The target is UPF0102 protein SAMN02744040_00713, from Bacillota.

Target sequence: MNNREKGILGEKIASDYLIKNNFKILQKNYKTKYGEIDLIVSKDGKIIFVEVKSRNSLNYGYPSESVNYRKQSKIIYTAKHYILSNNIKNNDFRFDVIEVYLKNKNINHIENAFWGY

Starting minibinder sequence: SKEELERIIKEFFAARGLDYEKEYRAILTREEDDPGMPYYGGEDDDGMTDEDWAQFQRMHRALDRLLDYFQQQ

In silico complex, binder last:
């Protein structure tokens, strides 16, 4: 399975997990010139921007492969673009990371992974 | 509406002496609206030069100011 196919599978597993946990999918693969957000979802009055990371390794306890600063900035920019383009006002926002371990399909859902608001 | 949003954005740029066509359209153009537009997202190695990164930071700051203005309307 190539990296594109792994990404597609990881996003499907993450999407299914989110739906099962009562998140509503608002948008998939929202792209701007400078970045992309894999999933945009809502739950409990929050809009949540989700980065999906697909992994083949079972490195539990490995220090976080967190989204680096430049990629965080691009995701944040793209989220603001979504907010403006969809005329969204007076809403709570959050940035999450979902790690999908493709070998055993385990999910690690990291809430408030960056930005914090 | 889209028309009202666009009017507000044009007023924002005009009030600040900024070129709407240069600045605004670059900020709000989605990849699917302009298939020929360069794409710098996705992976960690994005191919951006130092100049590209500086331009991104300027666009991000402009978007921040625009969002602040929009939230006040």
């Amino acid at each position: 399975m190539n990296n594109r196919e792994k990404g597609i599978l990881g996003e499907k597993i993450a999407s299914d997990y989110l739906i099962k946990n009562n998140f509503k999918i608002l948008q998939k693969n929202y792209k701007t010139k400078y970045g992309e957000i894999d999933l945009i979802v809502s739950k409990d009055g929050k809009i949540i921007f989700v980065e999906v990371k697909s992994r083949n390794s079972l490195n539990y306890g490995y220090p976080s492969e967190s989204v680096n600063y430049r990629k965080q900035s691009k995701i944040i920019y793209t989220a603001k673009h979504y907010i403006l383009s969809n005329n969204i006002k007076n809403n709570d926002f959050r940035f999450d990371v979902i790690e999908v371990y493709l070998k055993n399909k385990n999910i690690n859902h990291i809430e408030n992974a960056f930005w914090g608001y | 509406s889209k028309e009202e949003l666009e009017r507000i954005i044009k007023e924002f740029f005009a009030a600040r002496g900024l070129d709407y066509e240069k600045e605004y359209r670059a900020i709000l153009t989605r990849e699917e609206d302009d298939p020929g537009m360069p794409y710098y997202g996705g992976e960690d190695d994005d191919g951006m030069t130092d100049e590209d990164w500086a331009q991104f930071q300027r666009m991000h700051r402009a978007l921040d100011r625009l969002l602040d203005y929009f939230q006040q309307q």

Every structure and binding effect described here is computed rather than measured.

## Variant 1: Y39T

Problem: What happens when Y39T puts a small polar residue in place of a tyrosine in a binder loop?

Solution: Predicted binding is essentially unchanged, and the starting design remains the running best. The tyrosine hydrogen-bonds to target E36, whereas threonine only grazes target T32 and K33, so that bond appears dispensable.

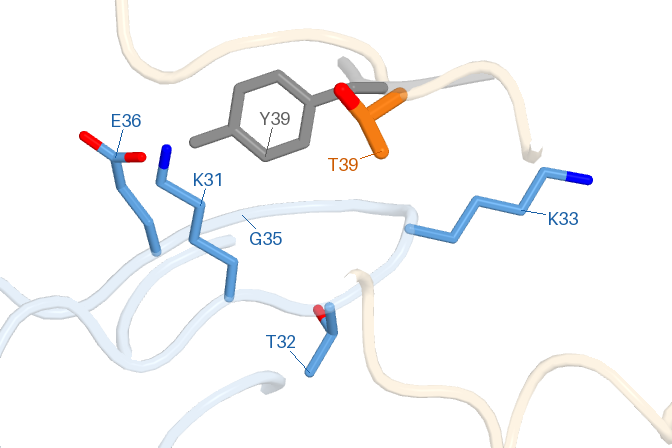
Y39T beside target K31, T32, K33, G35 and E36, with the old side chain gray, the new one orange and target residues blue. Throughout, dashed lines are the polar contacts of just the one model drawn; a bond that most other predictions lack is treated as absent in the text.

## Variant 2: Q73E

Problem: How does the binder fare with Q73E, which makes its last side chain acidic?

Solution: It is about level by the score, and the replacement is not kept. Glutamate turns a glancing contact with target K89 into a salt bridge, while binder L28 loses its backbone hydrogen bond to target H81. A charge pair at a presumably mobile chain end may be worth little.

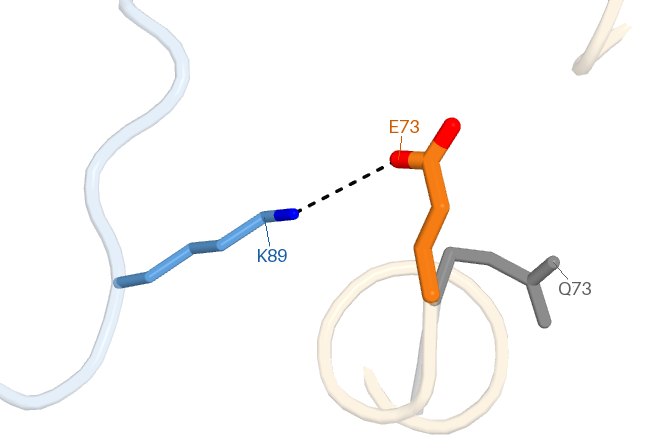
Q73E with target K89.

## Variant 3: F56I

Problem: In the binder's third helix, F56I exchanges one hydrophobic residue for another. What follows?

Solution: Predicted binding is greatly reduced, so F56 stays. Its ring lies against target Y34, S73, K74 and Y77, spanning a loop and a helix, whereas isoleucine reaches only Y34. The salt bridge from binder D46 to target K74 also disappears. A shorter, branched side chain probably cannot fill the space that the flat ring occupies.

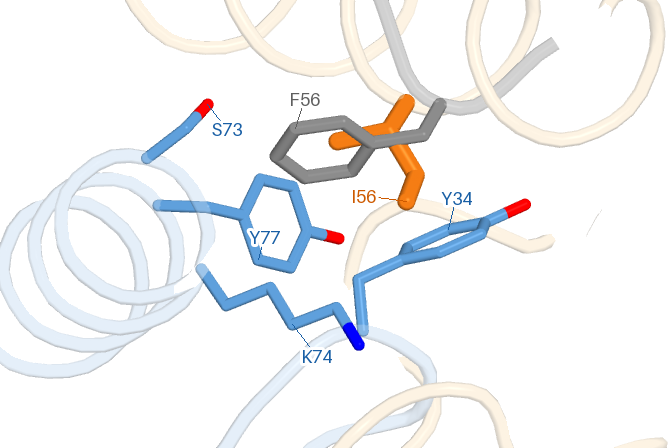
F56I among target Y34, S73, K74 and Y77.

## Variant 4: E31P

Problem: What does E31P do in the loop after the binder's second helix?

Solution: It is predicted to strengthen binding and joins the running best. Glutamate rests against target K31, and proline contacts both K31 and T32 on that strand. Binder Y39 also gains contact with target K33, although binder L28 loses its backbone bond to target H81. Proline restricts the backbone and may hold the loop in a shape that suits the strand.

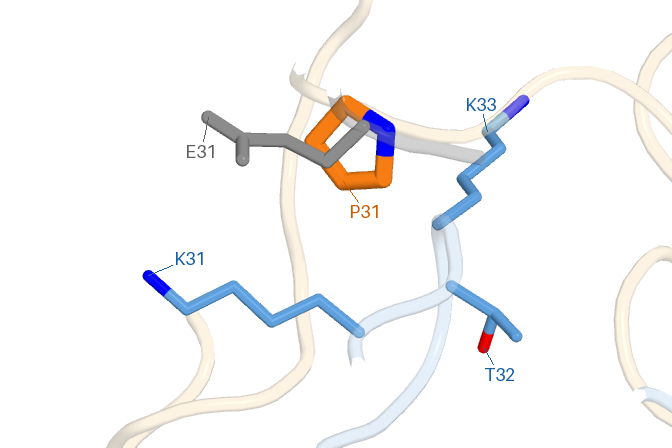
E31P alongside target K31, T32 and K33.

## Variant 5: P31Y+Q71D

Problem: P31Y+Q71D places a tyrosine in that binder loop and an aspartate late in the third helix. How does the pair compare?

Solution: It is inferior by the score and is set aside. Tyrosine keeps the contacts with target K31 and T32 and adds a backbone hydrogen bond to K31. Aspartate merely brushes target Y117, giving up glutamine's contact with target K89 and its bond to the target I88 backbone. Either those losses or a looser loop could be responsible.

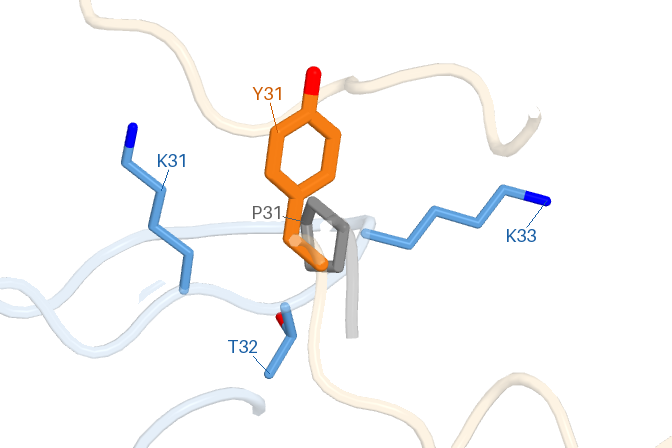
P31Y next to target K31, T32 and K33.

## Variant 6: A62I+R65D

Problem: What comes of A62I+R65D, which adds bulk and reverses a charge in the binder's third helix?

Solution: Predicted binding is improved, and both replacements are carried forward. Neither position has a lasting contact with the target before or after, so direct contacts do not explain the gain. Elsewhere, binder Q71 gains a hydrogen bond to the target N90 backbone. The effect may be indirect, and neither replacement can be credited alone.

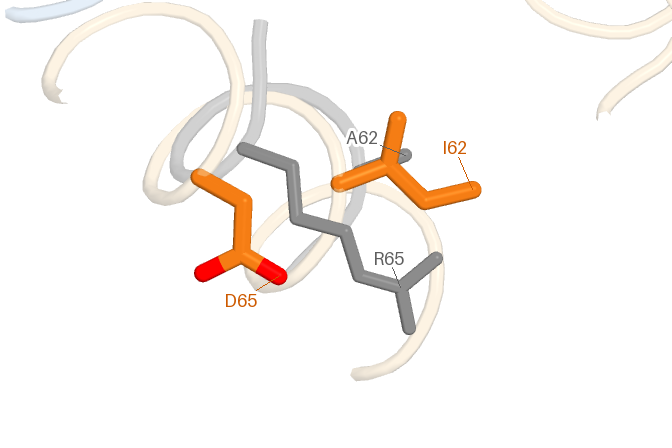
A62I+R65D, with no target residue near enough to draw.

## Variant 7: D64E

Problem: Does lengthening an acidic side chain in the binder's third helix, with D64E, make a difference?

Solution: Predicted binding barely moves, so D64 is retained. Both acids form a salt bridge with target K80. Glutamate also lies against that lysine, but the extra contact seems to add little.

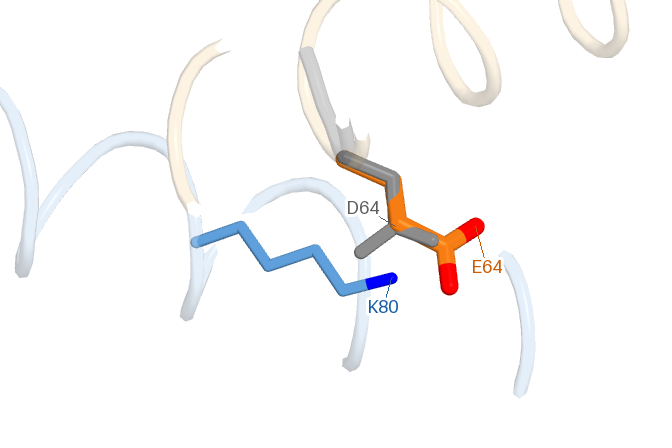
D64E with target K80.

## Variant 8: I27T

Problem: I27T introduces a hydroxyl into the binder's second helix. What is the effect?

Solution: The replacement is predicted to weaken binding and is dropped. Isoleucine makes a backbone hydrogen bond to target H81, while threonine bonds to target Y77 and H81 and pairs backbones with target K33. Nearby, however, binder R30 loses its contacts with target Y30, K31 and H81. The new bonds may come at the cost of displacing that loop residue.

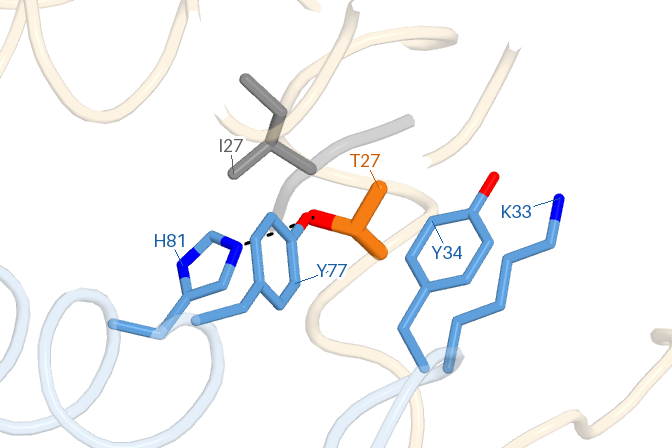
I27T among target K33, Y34, Y77 and H81.

## Variant 9: P31E

Problem: With I62 and D65 now in the binder, what happens when P31E restores the loop's glutamate?

Solution: Predicted binding is reduced, and proline stays. Glutamate only skims target K31 and T32, where proline sits snugly. This agrees with the earlier comparison and suggests that the compact, rigid ring fits this strand better.

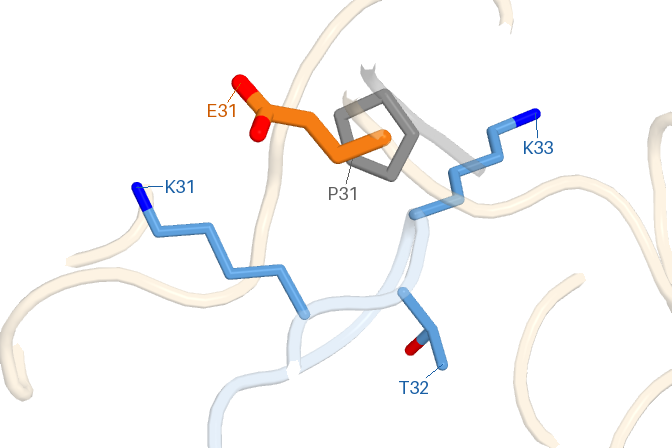
P31E beside target K31, T32 and K33.

## Variant 10: M59N

Problem: How does M59N, which trades a flexible hydrophobic side chain for a short amide, fare in the binder's third helix?

Solution: This variant is superior by the score and becomes the running best. Methionine leans on target Y34, whereas asparagine hydrogen-bonds to it. Tyrosine offers a hydroxyl as well as a ring, so a polar partner may suit it here. Other shifts could contribute: binder L5 and L28 gain contacts with target S85 and L84 respectively, and the backbone bond of binder I27 moves from target H81 to Y77.

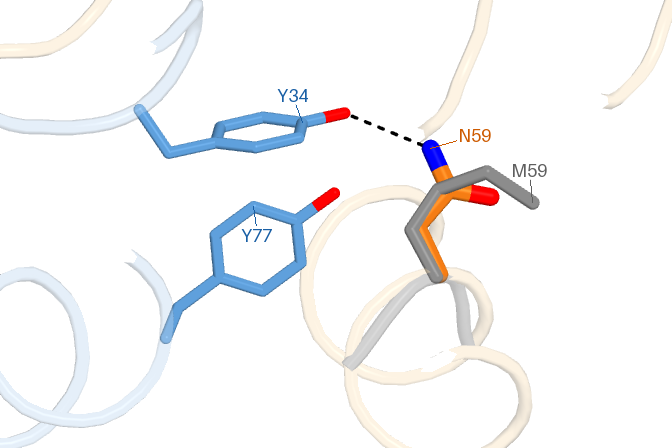
M59N with target Y34 and Y77.

## Variant 11: F70Q

Problem: What does F70Q do by removing a ring near the end of the binder's third helix?

Solution: It leaves predicted binding about the same and is not adopted. Phenylalanine contacts target L84, N87 and K89. Glutamine keeps the L84 contact and hydrogen-bonds to N87, which may offset losing K89.

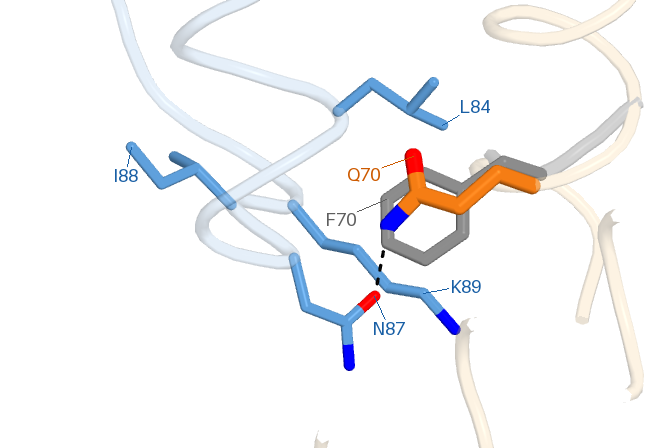
F70Q near target L84, N87, I88 and K89.

## Variant 12: L28H+W53D

Problem: L28H+W53D makes the binder's second and third helices more polar. What is the result?

Solution: The pair roughly ties by the score, and the running best stands. Histidine keeps the backbone bond to target H81 but loses leucine's contact with target L84. Aspartate forms a salt bridge with target R70, against which tryptophan otherwise rests. The two effects may cancel, or both may be small.

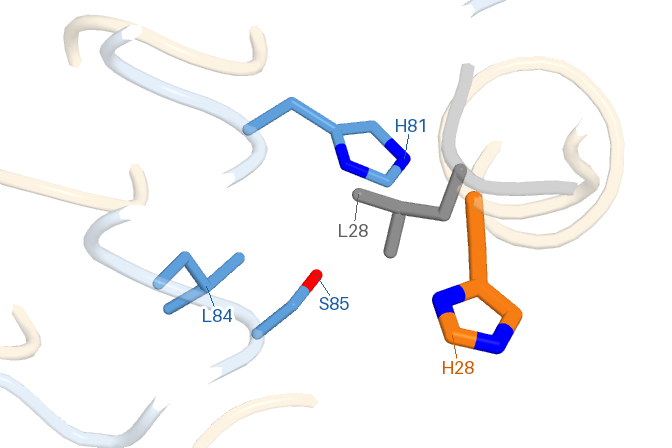
L28H with target H81, L84 and S85.

## Variant 13: W53F

Problem: What if W53F gives the binder's third helix a smaller aromatic ring?

Solution: Predicted binding is effectively unchanged, and W53 remains. Either ring lies against target R70, suggesting that this contact does not need tryptophan's full size.

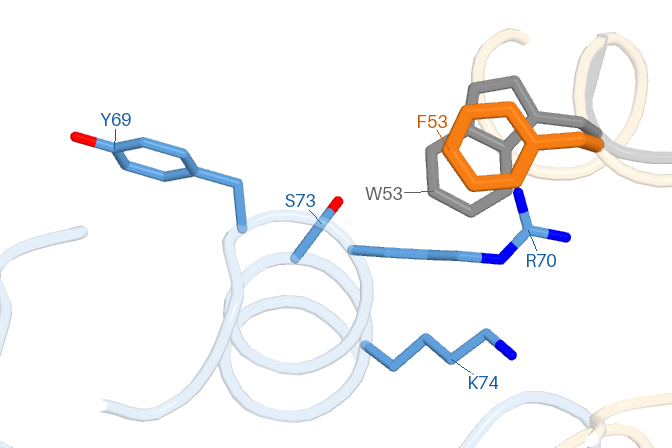
W53F beside target Y69, R70, S73 and K74.

## Variant 14: I27V+D64E

Problem: I27V+D64E shortens a side chain in the binder's second helix and lengthens one in the third. How does it rank?

Solution: It is comparable by the score, and neither replacement is kept. Valine preserves the backbone bond to target Y77, and glutamate preserves the salt bridge with target K80. Unlike threonine, valine is nonpolar, which may be why it is tolerated.

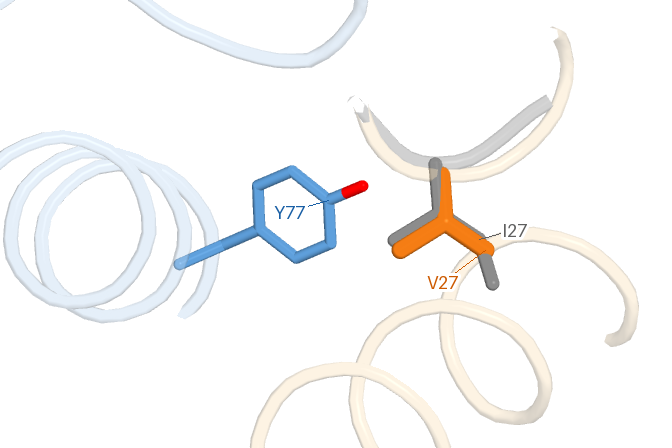
I27V with target Y77.

## Variant 15: E43D

Problem: What changes when E43D shortens an acid in the binder's long loop?

Solution: Predicted binding holds steady, so E43 stays. Glutamate pairs with target K71 but also sits near the negative charge of target E51. Aspartate keeps the salt bridge and avoids that close approach, so the repulsion is probably minor.

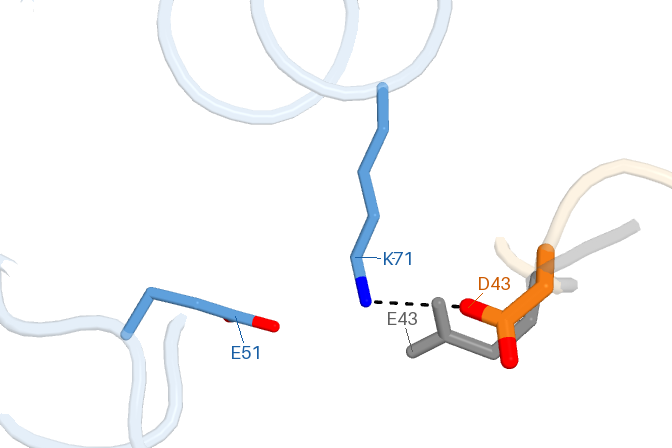
E43D with target E51 and K71.

## Variant 16: Y39F+Y40A

Problem: In the same binder loop, Y39F+Y40A removes one tyrosine's hydroxyl and its neighbor's entire ring. What follows?

Solution: Predicted binding is about unchanged, and the running best keeps both tyrosines. Phenylalanine retains contact with target K31 and trades K33 for T32 and G35. Alanine loses the contacts with target K33 and Y34, along with backbone hydrogen bonds to target K33 and K74. The contacts do not explain why so large a loss is tolerated, though F39 may compensate.

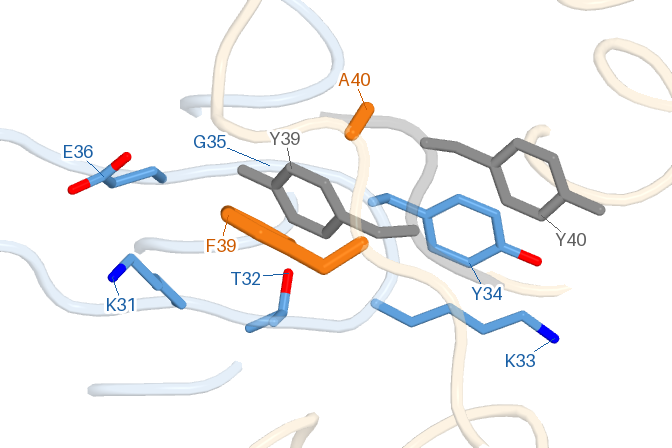
Y39F+Y40A along target K31, T32, K33, Y34, G35 and E36.

## Variant 17: I27V+Y40F

Problem: How does I27V+Y40F perform, trimming a methyl from the binder's second helix and a hydroxyl from its loop?

Solution: It is on a par by the score and is not carried forward. Valine keeps the backbone bond to target Y77, and phenylalanine reproduces the contacts with target K33, Y34 and K74. None of these appears to need the trimmed groups.

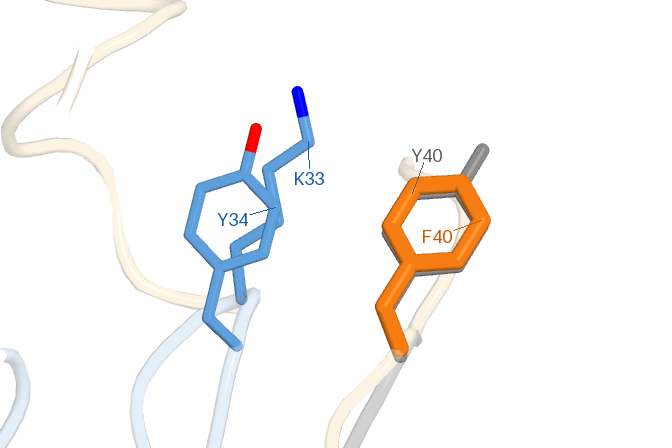
Y40F next to target K33 and Y34.

## Variant 18: F70Y

Problem: What is the effect of F70Y, which adds a hydroxyl late in the binder's third helix?

Solution: Predicted binding stays level, and F70 is retained. Tyrosine keeps the contacts with target L84, N87 and K89 and adds hydrogen bonding to N87, including its backbone. These bonds may only repay the cost of taking the hydroxyl out of water.

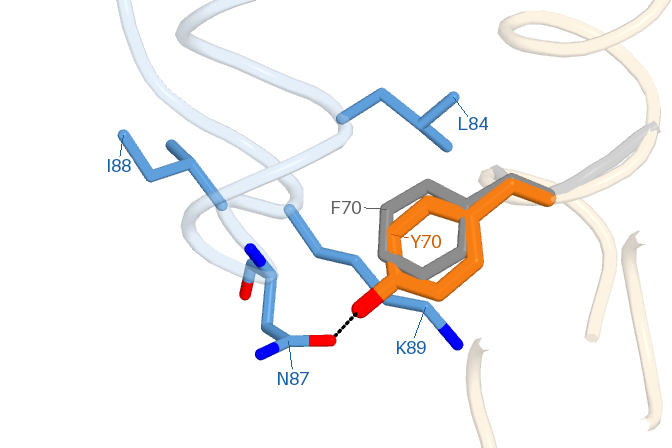
F70Y among target L84, N87, I88 and K89.

## What the predictions favor

The best design overall carries E31P+M59N+A62I+R65D, and its predicted binding is greatly improved over the start, with a confidently modelled interface.

Final sequence: SKEELERIIKEFFAARGLDYEKEYRAILTRPEDDPGMPYYGGEDDDGMTDEDWAQFQRNHRILDDLLDYFQQQ

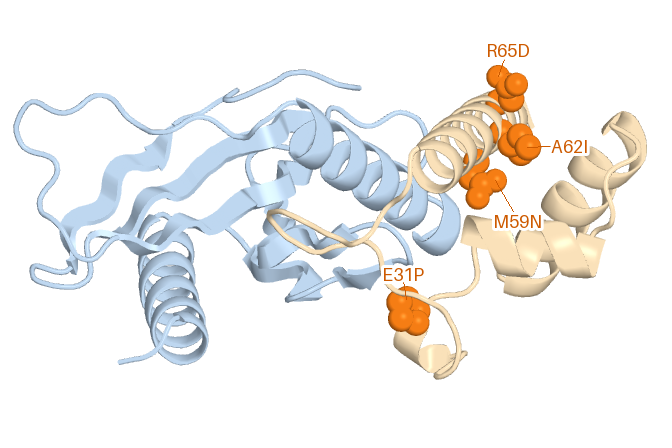
The final complex, with the target pale blue, the binder pale orange and side chains that differ from the start as orange spheres.

The predictions favor phenylalanine at binder position 56, spanning target Y34 and the helix bearing Y77. They also favor proline at 31 against the target strand, and asparagine at 59 as a hydrogen-bond partner for target Y34. Binder I62 and D65 help as a pair, without steady target contact.

Binder H60, L63, L66 and L67 cover the target helix from I76 to L84 in the model, though no variant tests them. Binder position 64 accepts either acid opposite target K80, and positions 53 and 70 accept aromatic or polar residues. The replacements tried at binder positions 39, 40 and 43 make little difference.

In the binder, the predictions argue against isoleucine at 56 above all, and also against glutamate at 31, the combination P31Y+Q71D, and threonine in place of a nonpolar residue at 27. An added hydrogen bond or salt bridge is not enough to expect stronger binding, so each should be weighed against the contacts it displaces.